User: My starting design is an antibody Fv against a bacterial DUF4911 domain-containing protein. How does it sit on the target?

Target: MKEEQAKPVEIWVLCKVEKPLIFFLRYTLESHEGLAVPTTLPGGEGLVRIYTEEGRRKELEELLEALKKEIGLDILEWGSW

Starting design: VH: QVQLVQSGAEVKKPGSSVKVSCKASGGTFSVLPLSWVRQAPGQGLEWMGWIIPFSGGTNYAQKFQGRVIITADESSNTAYMELNSLKSEDTAVYYCAKTIYRSIKVSGSSVLVISVIWGQGTMVTVSS VL: DIVLTQTPLSLPVSLGDQASISCRSSQSVDESDGYTFLHWYLQKPGQSPKLLIYKISNRASGVPDRFSGSGSGTDFTLKISRVEAEDLGVYFCSQDNFPEGTTFGAGTKLELK

Here is the predicted structure of the unmutated complex.
């Protein structure tokens, strides 16, 4: 497979959310003014990788903490490119 | 349990605007959607739009696009619906409603549970 | 836009009767897509609507088992096995198409004959 041209996003976070709530996670992220780009992992059990800039990390963490409280999202791992 | 309490009834003239408030108590409503739904006298329910209070993200019904503004103030747990350029046809009870999505495990499978909490309604009368 | 067509619009009953209310959607409902949900509400006079059945067939908390929902595709049914006085009011079906919005049927008035 040839490698897709990735946007220059600096960091990502791997999250788990119950599959029936993935639609809500994606909507919430997309409605937050260019904060992050979610990608649902194929064959995964509610795994979503969320890409963002280093400068936006704190804002994303606050949103993810709200989601953790209200819909049970789990934050699994942070990484970089 | 979350309760939604709306502002009181209003009488407005055609061409004016109304802003109805919806305050949540007994919990937060930061990331779960809050809708506005209206009901003209003797008529059915008409969805106006949703807001996700934390992000401020909205979706409006096409009929109201350009006339409705839905906002939220997280610090006060209050959402607002403003309807502009009022006409007599806008006479209705206006409801806020919060949808709660939860997932529970049943025998190893995840099942989506949905709840909806409604405010008491706000009568808005538009007359000359 | 999605249209929900309810039939009948008025359903006169005697207490103890079975009641059946139909909702037809202009767009197929496939809840496995994770974005589309069909619900039923009851609204009594002077009250806010209350969620009765969510996701086609699931009773909301506190809803008696005499209420059942069924259907697939575009055709959905709410049944009441034995109507009681507290069941009188207007029943609405609704379809959520998240995140685009919600559509309501016109309502079915369940009333004493």
């Amino acid at each position: 497979m040839k490698e897709e041209q990735a946007k220059p996003v600096e960091i990502w976070v791997l999250c788990k959310v119950e599959k029936p709530l993935i639609f809500f996670l994606r909507y919430t992220l997309e409605s937050h003014e260019g904060l992050a780009v979610p990608t649902t992992l194929p064959g995964g059990e509610g795994l979503v990788r969320i890409y963002t800039e280093e400068g936006r990390r704190k804002e994303l963490e606050e949103l993810l903490e709200a989601l953790k409280k209200e819909i049970g999202l789990d934050i699994l791992e942070w990484g970089s490119w | 349990q979350v309760q939604l309490v709306q502002s009181g009834a209003e009488v407005k003239k055609p061409g004016s605007s109304v802003k109805v408030s919806c305050k949540a108590s007994g919990g937060t409503f930061s990331v779960l959607p809050l809708s506005w739904v209206r009901q003209a006298p003797g008529q059915g329910l008409e969805w106006m739009g949703w807001i996700i209070p934390f992000s401020g993200g909205t979706n409006y019904a096409q009929k109201f696009q350009g006339r409705v503004i839905i906002t939220a103030d997280e610090s006060s747990n209050t959402a607002y619906m403003e309807l502009n350029s009022l006409k007599s046809e806008d006479t209705a009870v206006y409801y806020c409603a919060k949808t709660i999505y939860r997932s529970i495990k049943v025998s190893g499978s995840s099942v989506l549970v949905i709840s909806v909490i409604w405010g008491q309604g706000t009568m808005v009368t538009v007359s000359s | 836009d999605i249209v929900l067509t309810q039939t009948p619009l008025s359903l006169p009953v005697s207490l103890g009767d079975q009641a059946s209310i139909s909702c037809r959607s202009s767009q197929s409902v496939d809840e496995s897509d994770g974005y589309t949900f069909l619900h039923w509400y009851l609204q009594k006079p002077g009250q806010s609507p209350k969620l009765l059945i969510y996701k086609i067939s699931n009773r909301a908390s506190g809803v008696p088992d005499r209420f059942s929902g069924s259907g697939s595709g575009t055709d959905f049914t709410l049944k009441i096995s034995r109507v009681e006085a507290e069941d009188l009011g207007v029943y609405f079906c609704s379809q959520d198409n998240f995140p685009e919005g919600t559509t309501f049927g016109a309502g079915t008035k369940l009333e004493l004959k």

Advisor: It lies mainly across the target's helices. The structures and outcomes discussed here are all computed predictions, with no measurement behind them. Numbering is sequential along each chain, and I mark binder residues as heavy or light.

The target's L21, F23 and F24 form a hydrophobic patch, covered by heavy L32, P33, Y101 and L112 and light Y35, F37 and F98. Around it, heavy T28, S30 and the V31 backbone hydrogen-bond to target E70, and heavy S110 to target E18.

User: What do heavy S110L and L112I do?

Advisor: They are predicted to weaken binding. In the parent, meaning the best design so far, heavy S110 bonds to target E18 and heavy L112 rests on target P20 and L21. Leucine cannot supply serine's hydrogen bond, which may matter, but the variant has no reliable pose to confirm it.

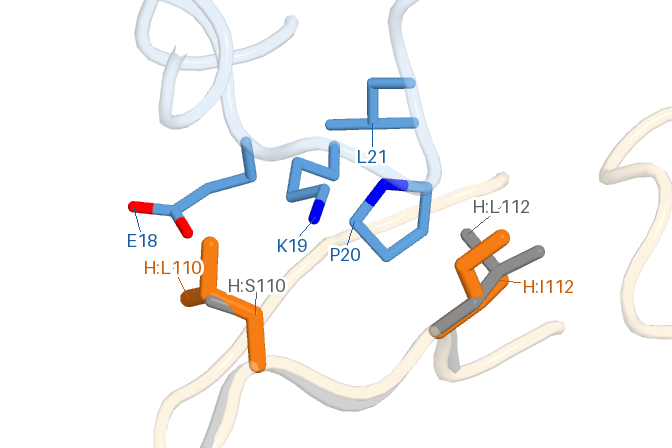
Heavy S110L and L112I beside target E18, P20 and L21, with old side chains gray, new ones orange and target residues blue. Each close-up shows one of several predicted models, with close polar atoms joined by dashes; the description keeps to bonds found in a majority of the models.

User: How does heavy S103R fare?

Advisor: It makes a poorer predicted binder. The serine, in CDR-H3, sits against target E18 and L21. Arginine might be expected to pair with that glutamate, but its placement is uncertain, and the contacts do not explain the loss.

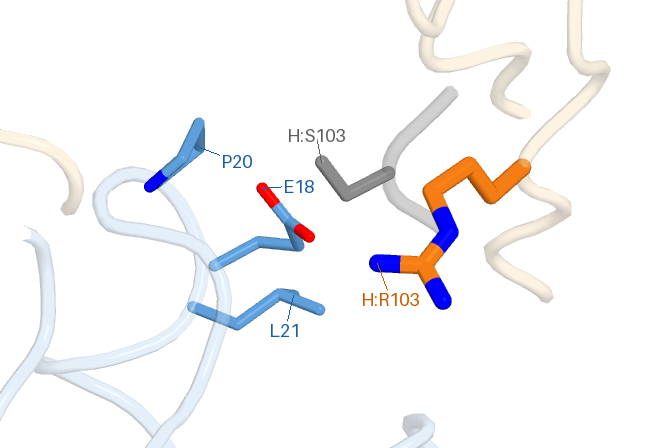
Heavy S103R with target E18, P20 and L21.

User: What about heavy V31W, K105N and L112Y with light F37V?

Advisor: That is a predicted loss. Heavy V31 lies against target L67 and E70, heavy L112 against target P20 and L21, and light F37 against target F23, while heavy K105 only grazes target E18. The larger rings may crowd the interface and the valine may leave a gap, but no change can be singled out.

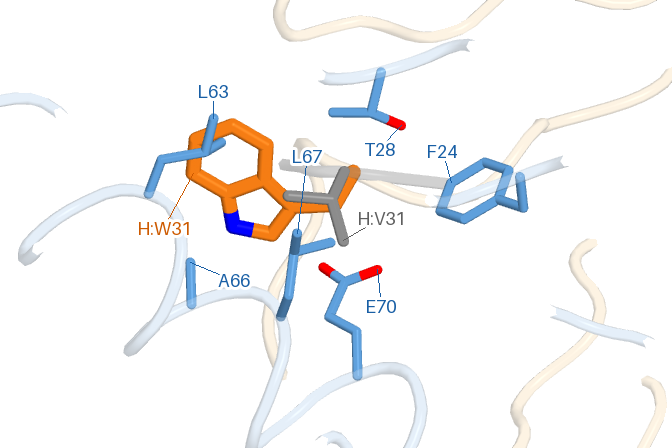
Heavy V31W among target F24, T28, L67 and E70.

User: And heavy P33F and F54L with light Y35F and F37L?

Advisor: Together they are predicted to weaken binding. In the parent, heavy P33 meets target F24, heavy F54 meets target H32, E62, L63 and A66, and both light rings meet target F23. The replacements are all hydrophobic, yet no dependable pose emerges, suggesting that shape matters too.

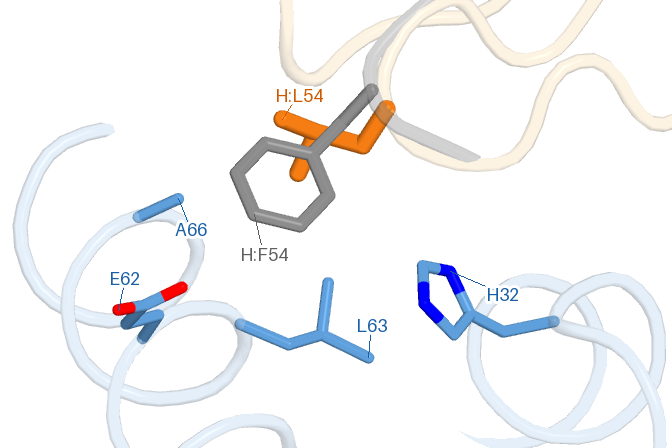
Heavy F54L near target H32, E62, L63 and A66.

User: What happens with heavy G57E?

Advisor: The result is a poorer predicted binder. This CDR-H2 glycine only brushes target Y27 and S31. With the variant's position unresolved, those slight contacts offer no explanation.

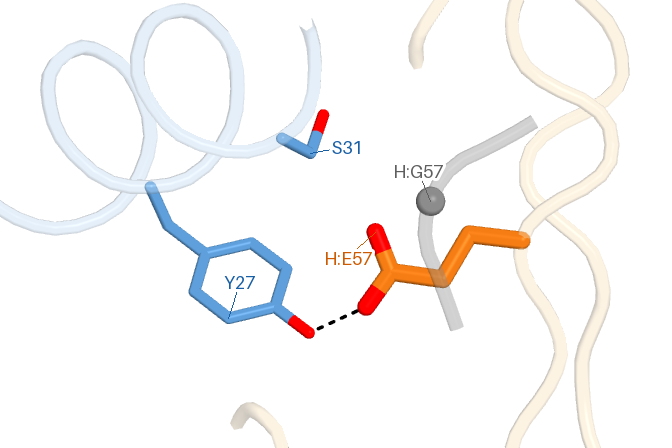
Heavy G57E beside target Y27 and S31.

User: How about heavy S103G with light F37Y?

Advisor: This round is a predicted loss, so the starting design remains the parent. Glycine removes the side chain touching target E18 and L21, and tyrosine adds a hydroxyl to the ring against target F23. Either could be costly, but there is no trustworthy pose to consult.

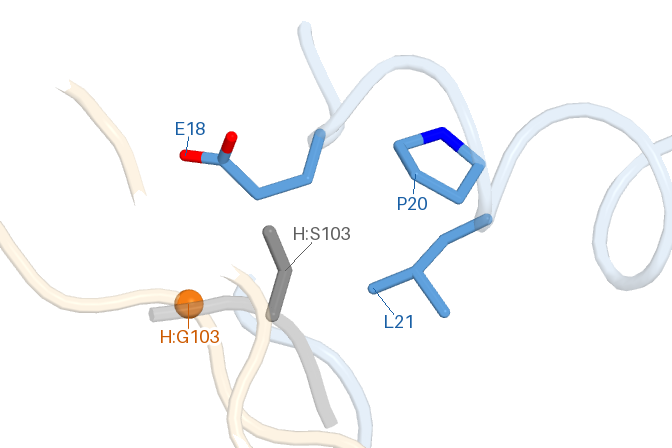
Heavy S103G near target E18, P20 and L21.

User: What do heavy Y101F and S103R do together?

Advisor: They are predicted to strengthen binding, and both enter the parent. Heavy Y101 lies on target L21, F23 and F24, whereas F101 lies on target L21 and I71 and forms backbone-to-backbone hydrogen bonds with E70 and G72. Heavy R103 makes a salt bridge with target E18, bonds to the G72 backbone and reaches D74, although the like charge of target K16 is close.

The neighbours shift too. Heavy L32 gains target E70, heavy L112 trades target P20 for E18, and light Y35 trades target F23 for L21. Since S103R alone is a predicted loss, removing the hydroxyl plausibly permits a seating that suits the arginine. No round tests Y101F by itself.

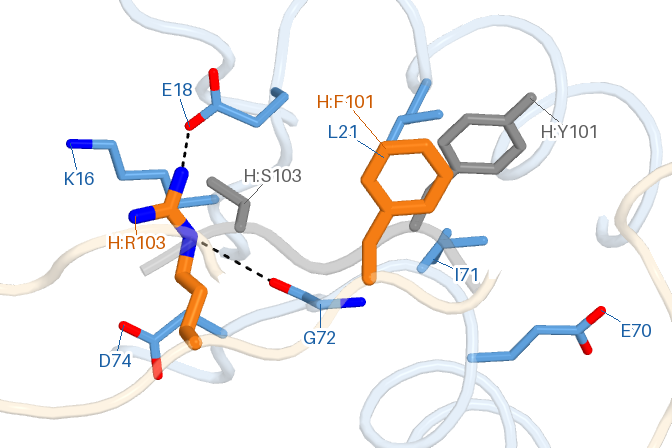
Heavy Y101F and S103R with target K16, E18, L21, E70, I71, G72 and D74.

User: What does heavy G57E do on this parent?

Advisor: Here it is a predicted gain and is kept. The glycine has no consistent contact, while glutamate leans on target Y27 and hydrogen-bonds to it. Heavy R103 loses its packing against target D74. The opposite outcome in round five suggests that the glutamate's value depends on how the binder is seated.

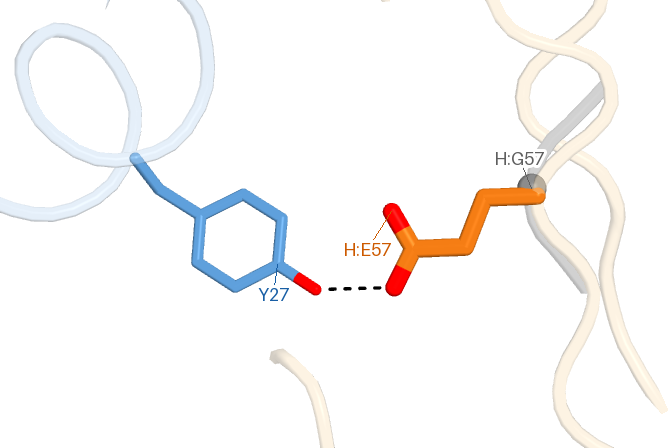
Heavy G57E beside target Y27.

User: And heavy L112Y?

Advisor: It makes a much poorer predicted binder and is dropped. Leucine fits against target E18 and L21, and with tyrosine the complex cannot be placed reliably. This change stands alone, so the loss belongs to it, perhaps because the ring is too bulky.

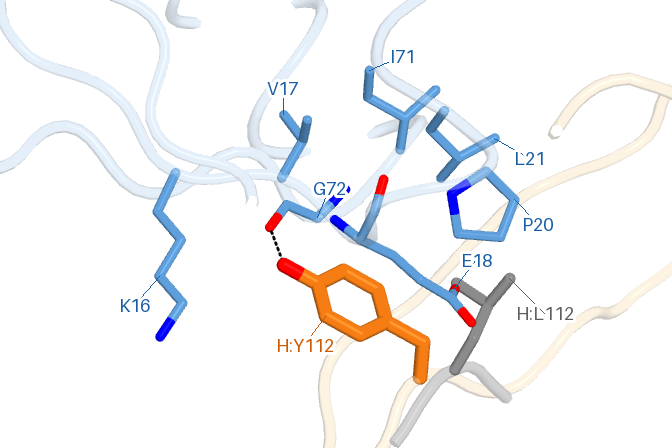
Heavy L112Y among target E18, P20, L21 and I71.

User: What about heavy F101Y with light G34L?

Advisor: That is a large predicted loss, and the parent stands. Heavy F101 sits on target L21 and I71, a nonpolar spot where a hydroxyl may be unwelcome, consistent with round seven. However, light G34 skims target P20, and leucine there could also crowd the target or strain the loop.

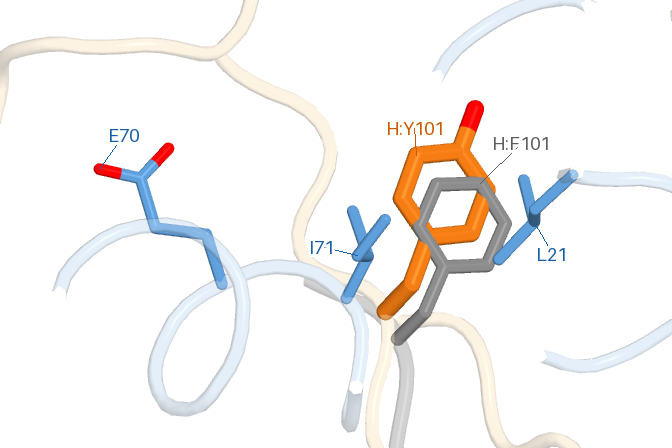
Heavy F101Y with target L21, E70 and I71.

User: How do heavy F54H and R103W fare?

Advisor: They are predicted to weaken binding greatly, and neither is kept. Heavy F54 touches target H32 and L63. In this parent, heavy R103 lies along target K16 and E18, bonds to the G72 backbone and forms a salt bridge with D74. Tryptophan cannot replace that charge, a plausible cause, though the histidine may contribute.

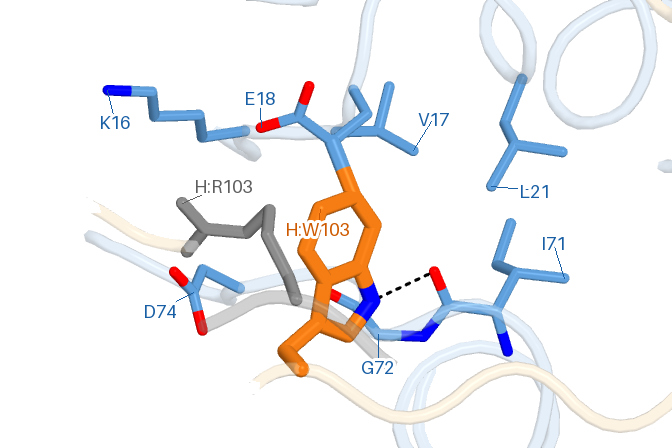
Heavy R103W among target K16, E18, G72 and D74.

User: What comes of heavy L32N and V111T?

Advisor: They give a better predicted binder, which becomes the parent. Heavy L32 touches target F24, E70 and I71. Asparagine gives up F24 and I71, keeps the main-chain bond to E70 and adds a hydrogen bond to that residue's backbone. Heavy position 111 only grazes target E18 either way, while heavy R103 gains target V17 and loses its bond to G72. The amide's new bond is the likelier explanation, but the changes are not tested separately.

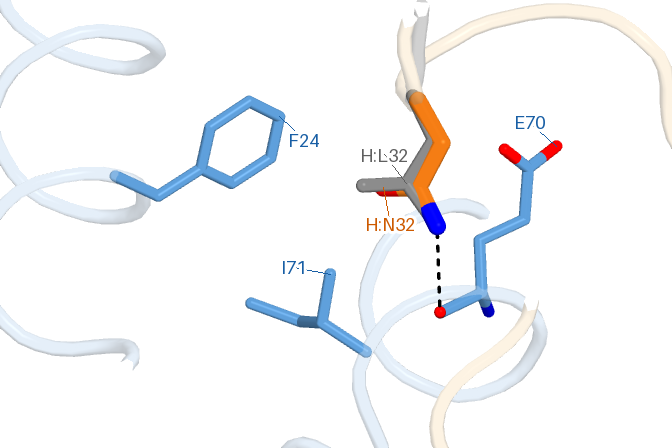
Heavy L32N beside target F24, E70 and I71.

User: And heavy F54N and R102K with light Y35W and L38F?

Advisor: The set is a predicted gain, and all four carry forward. Light W35 keeps the tyrosine's backbone bond with target P20 and its packing against L21 and F24, which the larger ring may cover better. Heavy N54 largely withdraws from target H32 and L63, and heavy N32 picks up target F24. Before and after, heavy position 102 hardly reaches target G72 and light position 38 has no lasting contact. The credit cannot be assigned to any one change.

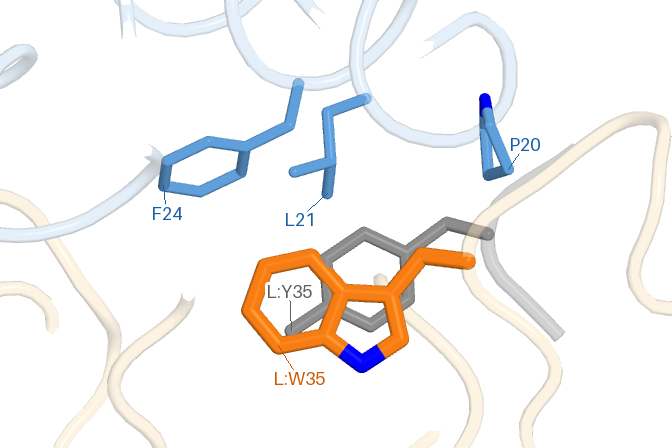
Light Y35W with target P20, L21 and F24.

User: What does heavy F29L do?

Advisor: Predicted binding is essentially unchanged, so the parent stays. The phenylalanine only brushes target E70 and leucine makes no consistent contact, so little seems to be at stake.

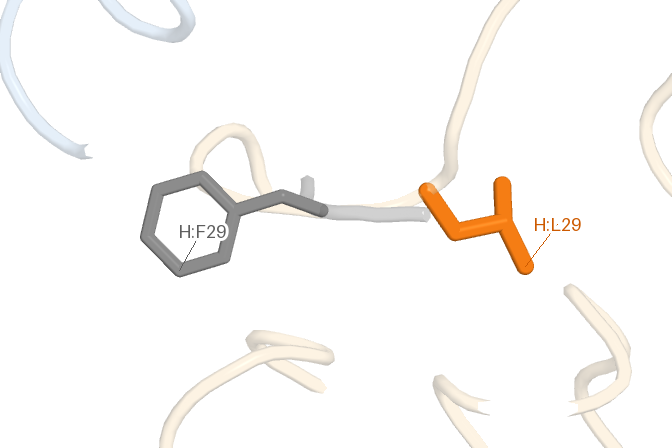
Heavy F29L, with no target residue close enough to be drawn.

User: How about heavy F29I with light S32G?

Advisor: The prediction is about level, and neither is adopted. Isoleucine grazes target E70 as phenylalanine does, and glycine gives up only the serine's faint contact with target K19 and P20.

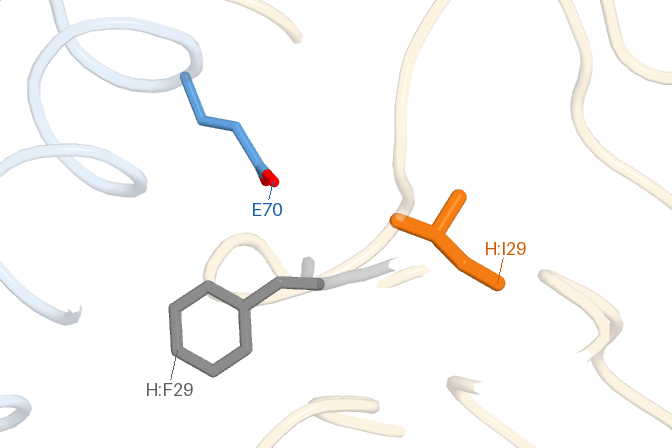
Heavy F29I near target E70.

User: What about heavy L112R with light F98I?

Advisor: They make a far poorer predicted binder and are discarded. In the parent, heavy L112 rests on target E18 and L21, and light F98 spans target F23, F24 and Y27. Arginine may be too long or polar, and isoleucine may cover the aromatic cluster less well, but without a dependable pose both remain inferences.

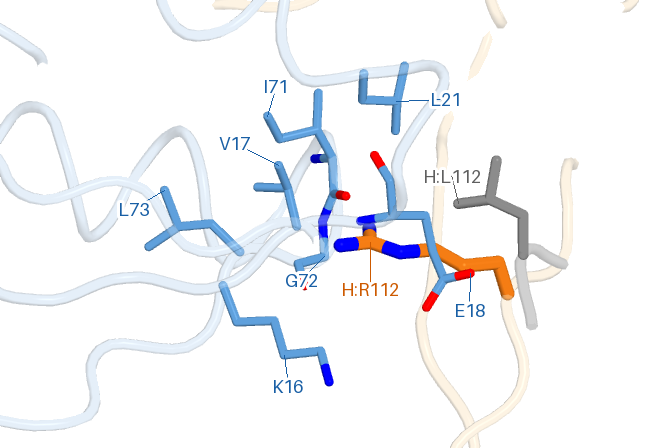
Heavy L112R among target K16, E18, L21 and I71.

User: Which design is best overall, and what does this target want?

Advisor: The design from round thirteen is best, and it is a far better predicted binder than the start, with a confidently modelled interface. It carries heavy L32N, F54N, G57E, Y101F, R102K, S103R and V111T, plus light Y35W and L38F.

Final design: VH: QVQLVQSGAEVKKPGSSVKVSCKASGGTFSVNPLSWVRQAPGQGLEWMGWIIPNSGETNYAQKFQGRVIITADESSNTAYMELNSLKSEDTAVYYCAKTIFKRIKVSGSSTLVISVIWGQGTMVTVSS VL: DIVLTQTPLSLPVSLGDQASISCRSSQSVDESDGWTFFHWYLQKPGQSPKLLIYKISNRASGVPDRFSGSGSGTDFTLKISRVEAEDLGVYFCSQDNFPEGTTFGAGTKLELK

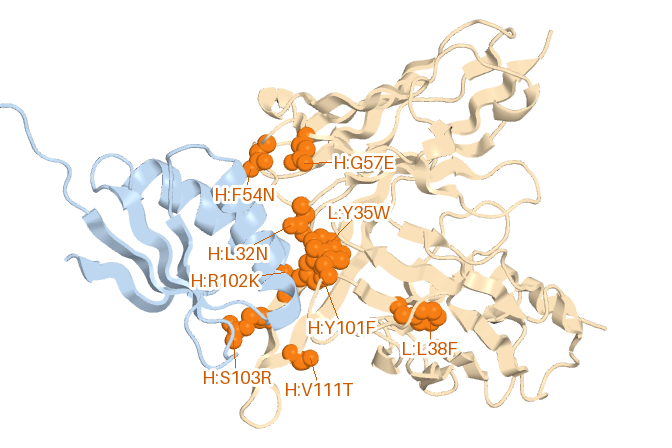
The whole final complex, with the target pale blue, the binder pale orange and side chains that differ from the start as orange spheres.

The predictions favor nonpolar cover for the target's hydrophobic patch: heavy F101 on target L21 and I71, light W35 on target L21 and F24, light F98 on target F23, F24 and Y27, and a leucine at heavy 112 beside target L21.

Around that core they favor matched polar partners. Heavy R103 forms salt bridges with target E18 and D74, heavy S110 hydrogen-bonds to target E18, and heavy E57 to target Y27. Target E70 is held by a salt bridge from heavy K98 and hydrogen bonds from heavy N32 and the backbones of heavy V31 and F101. Heavy position 29, at the margin, tolerates other hydrophobic side chains.

They disfavor tyrosine at heavy 112. Less certainly, since these changes come in combinations, they also disfavor arginine there, a hydroxyl on heavy F101, and losing the charge of heavy R103 or the ring of light F98. Context matters as well: heavy R103 and E57 are each predicted losses on the starting design, and are favored only in designs that also carry heavy F101.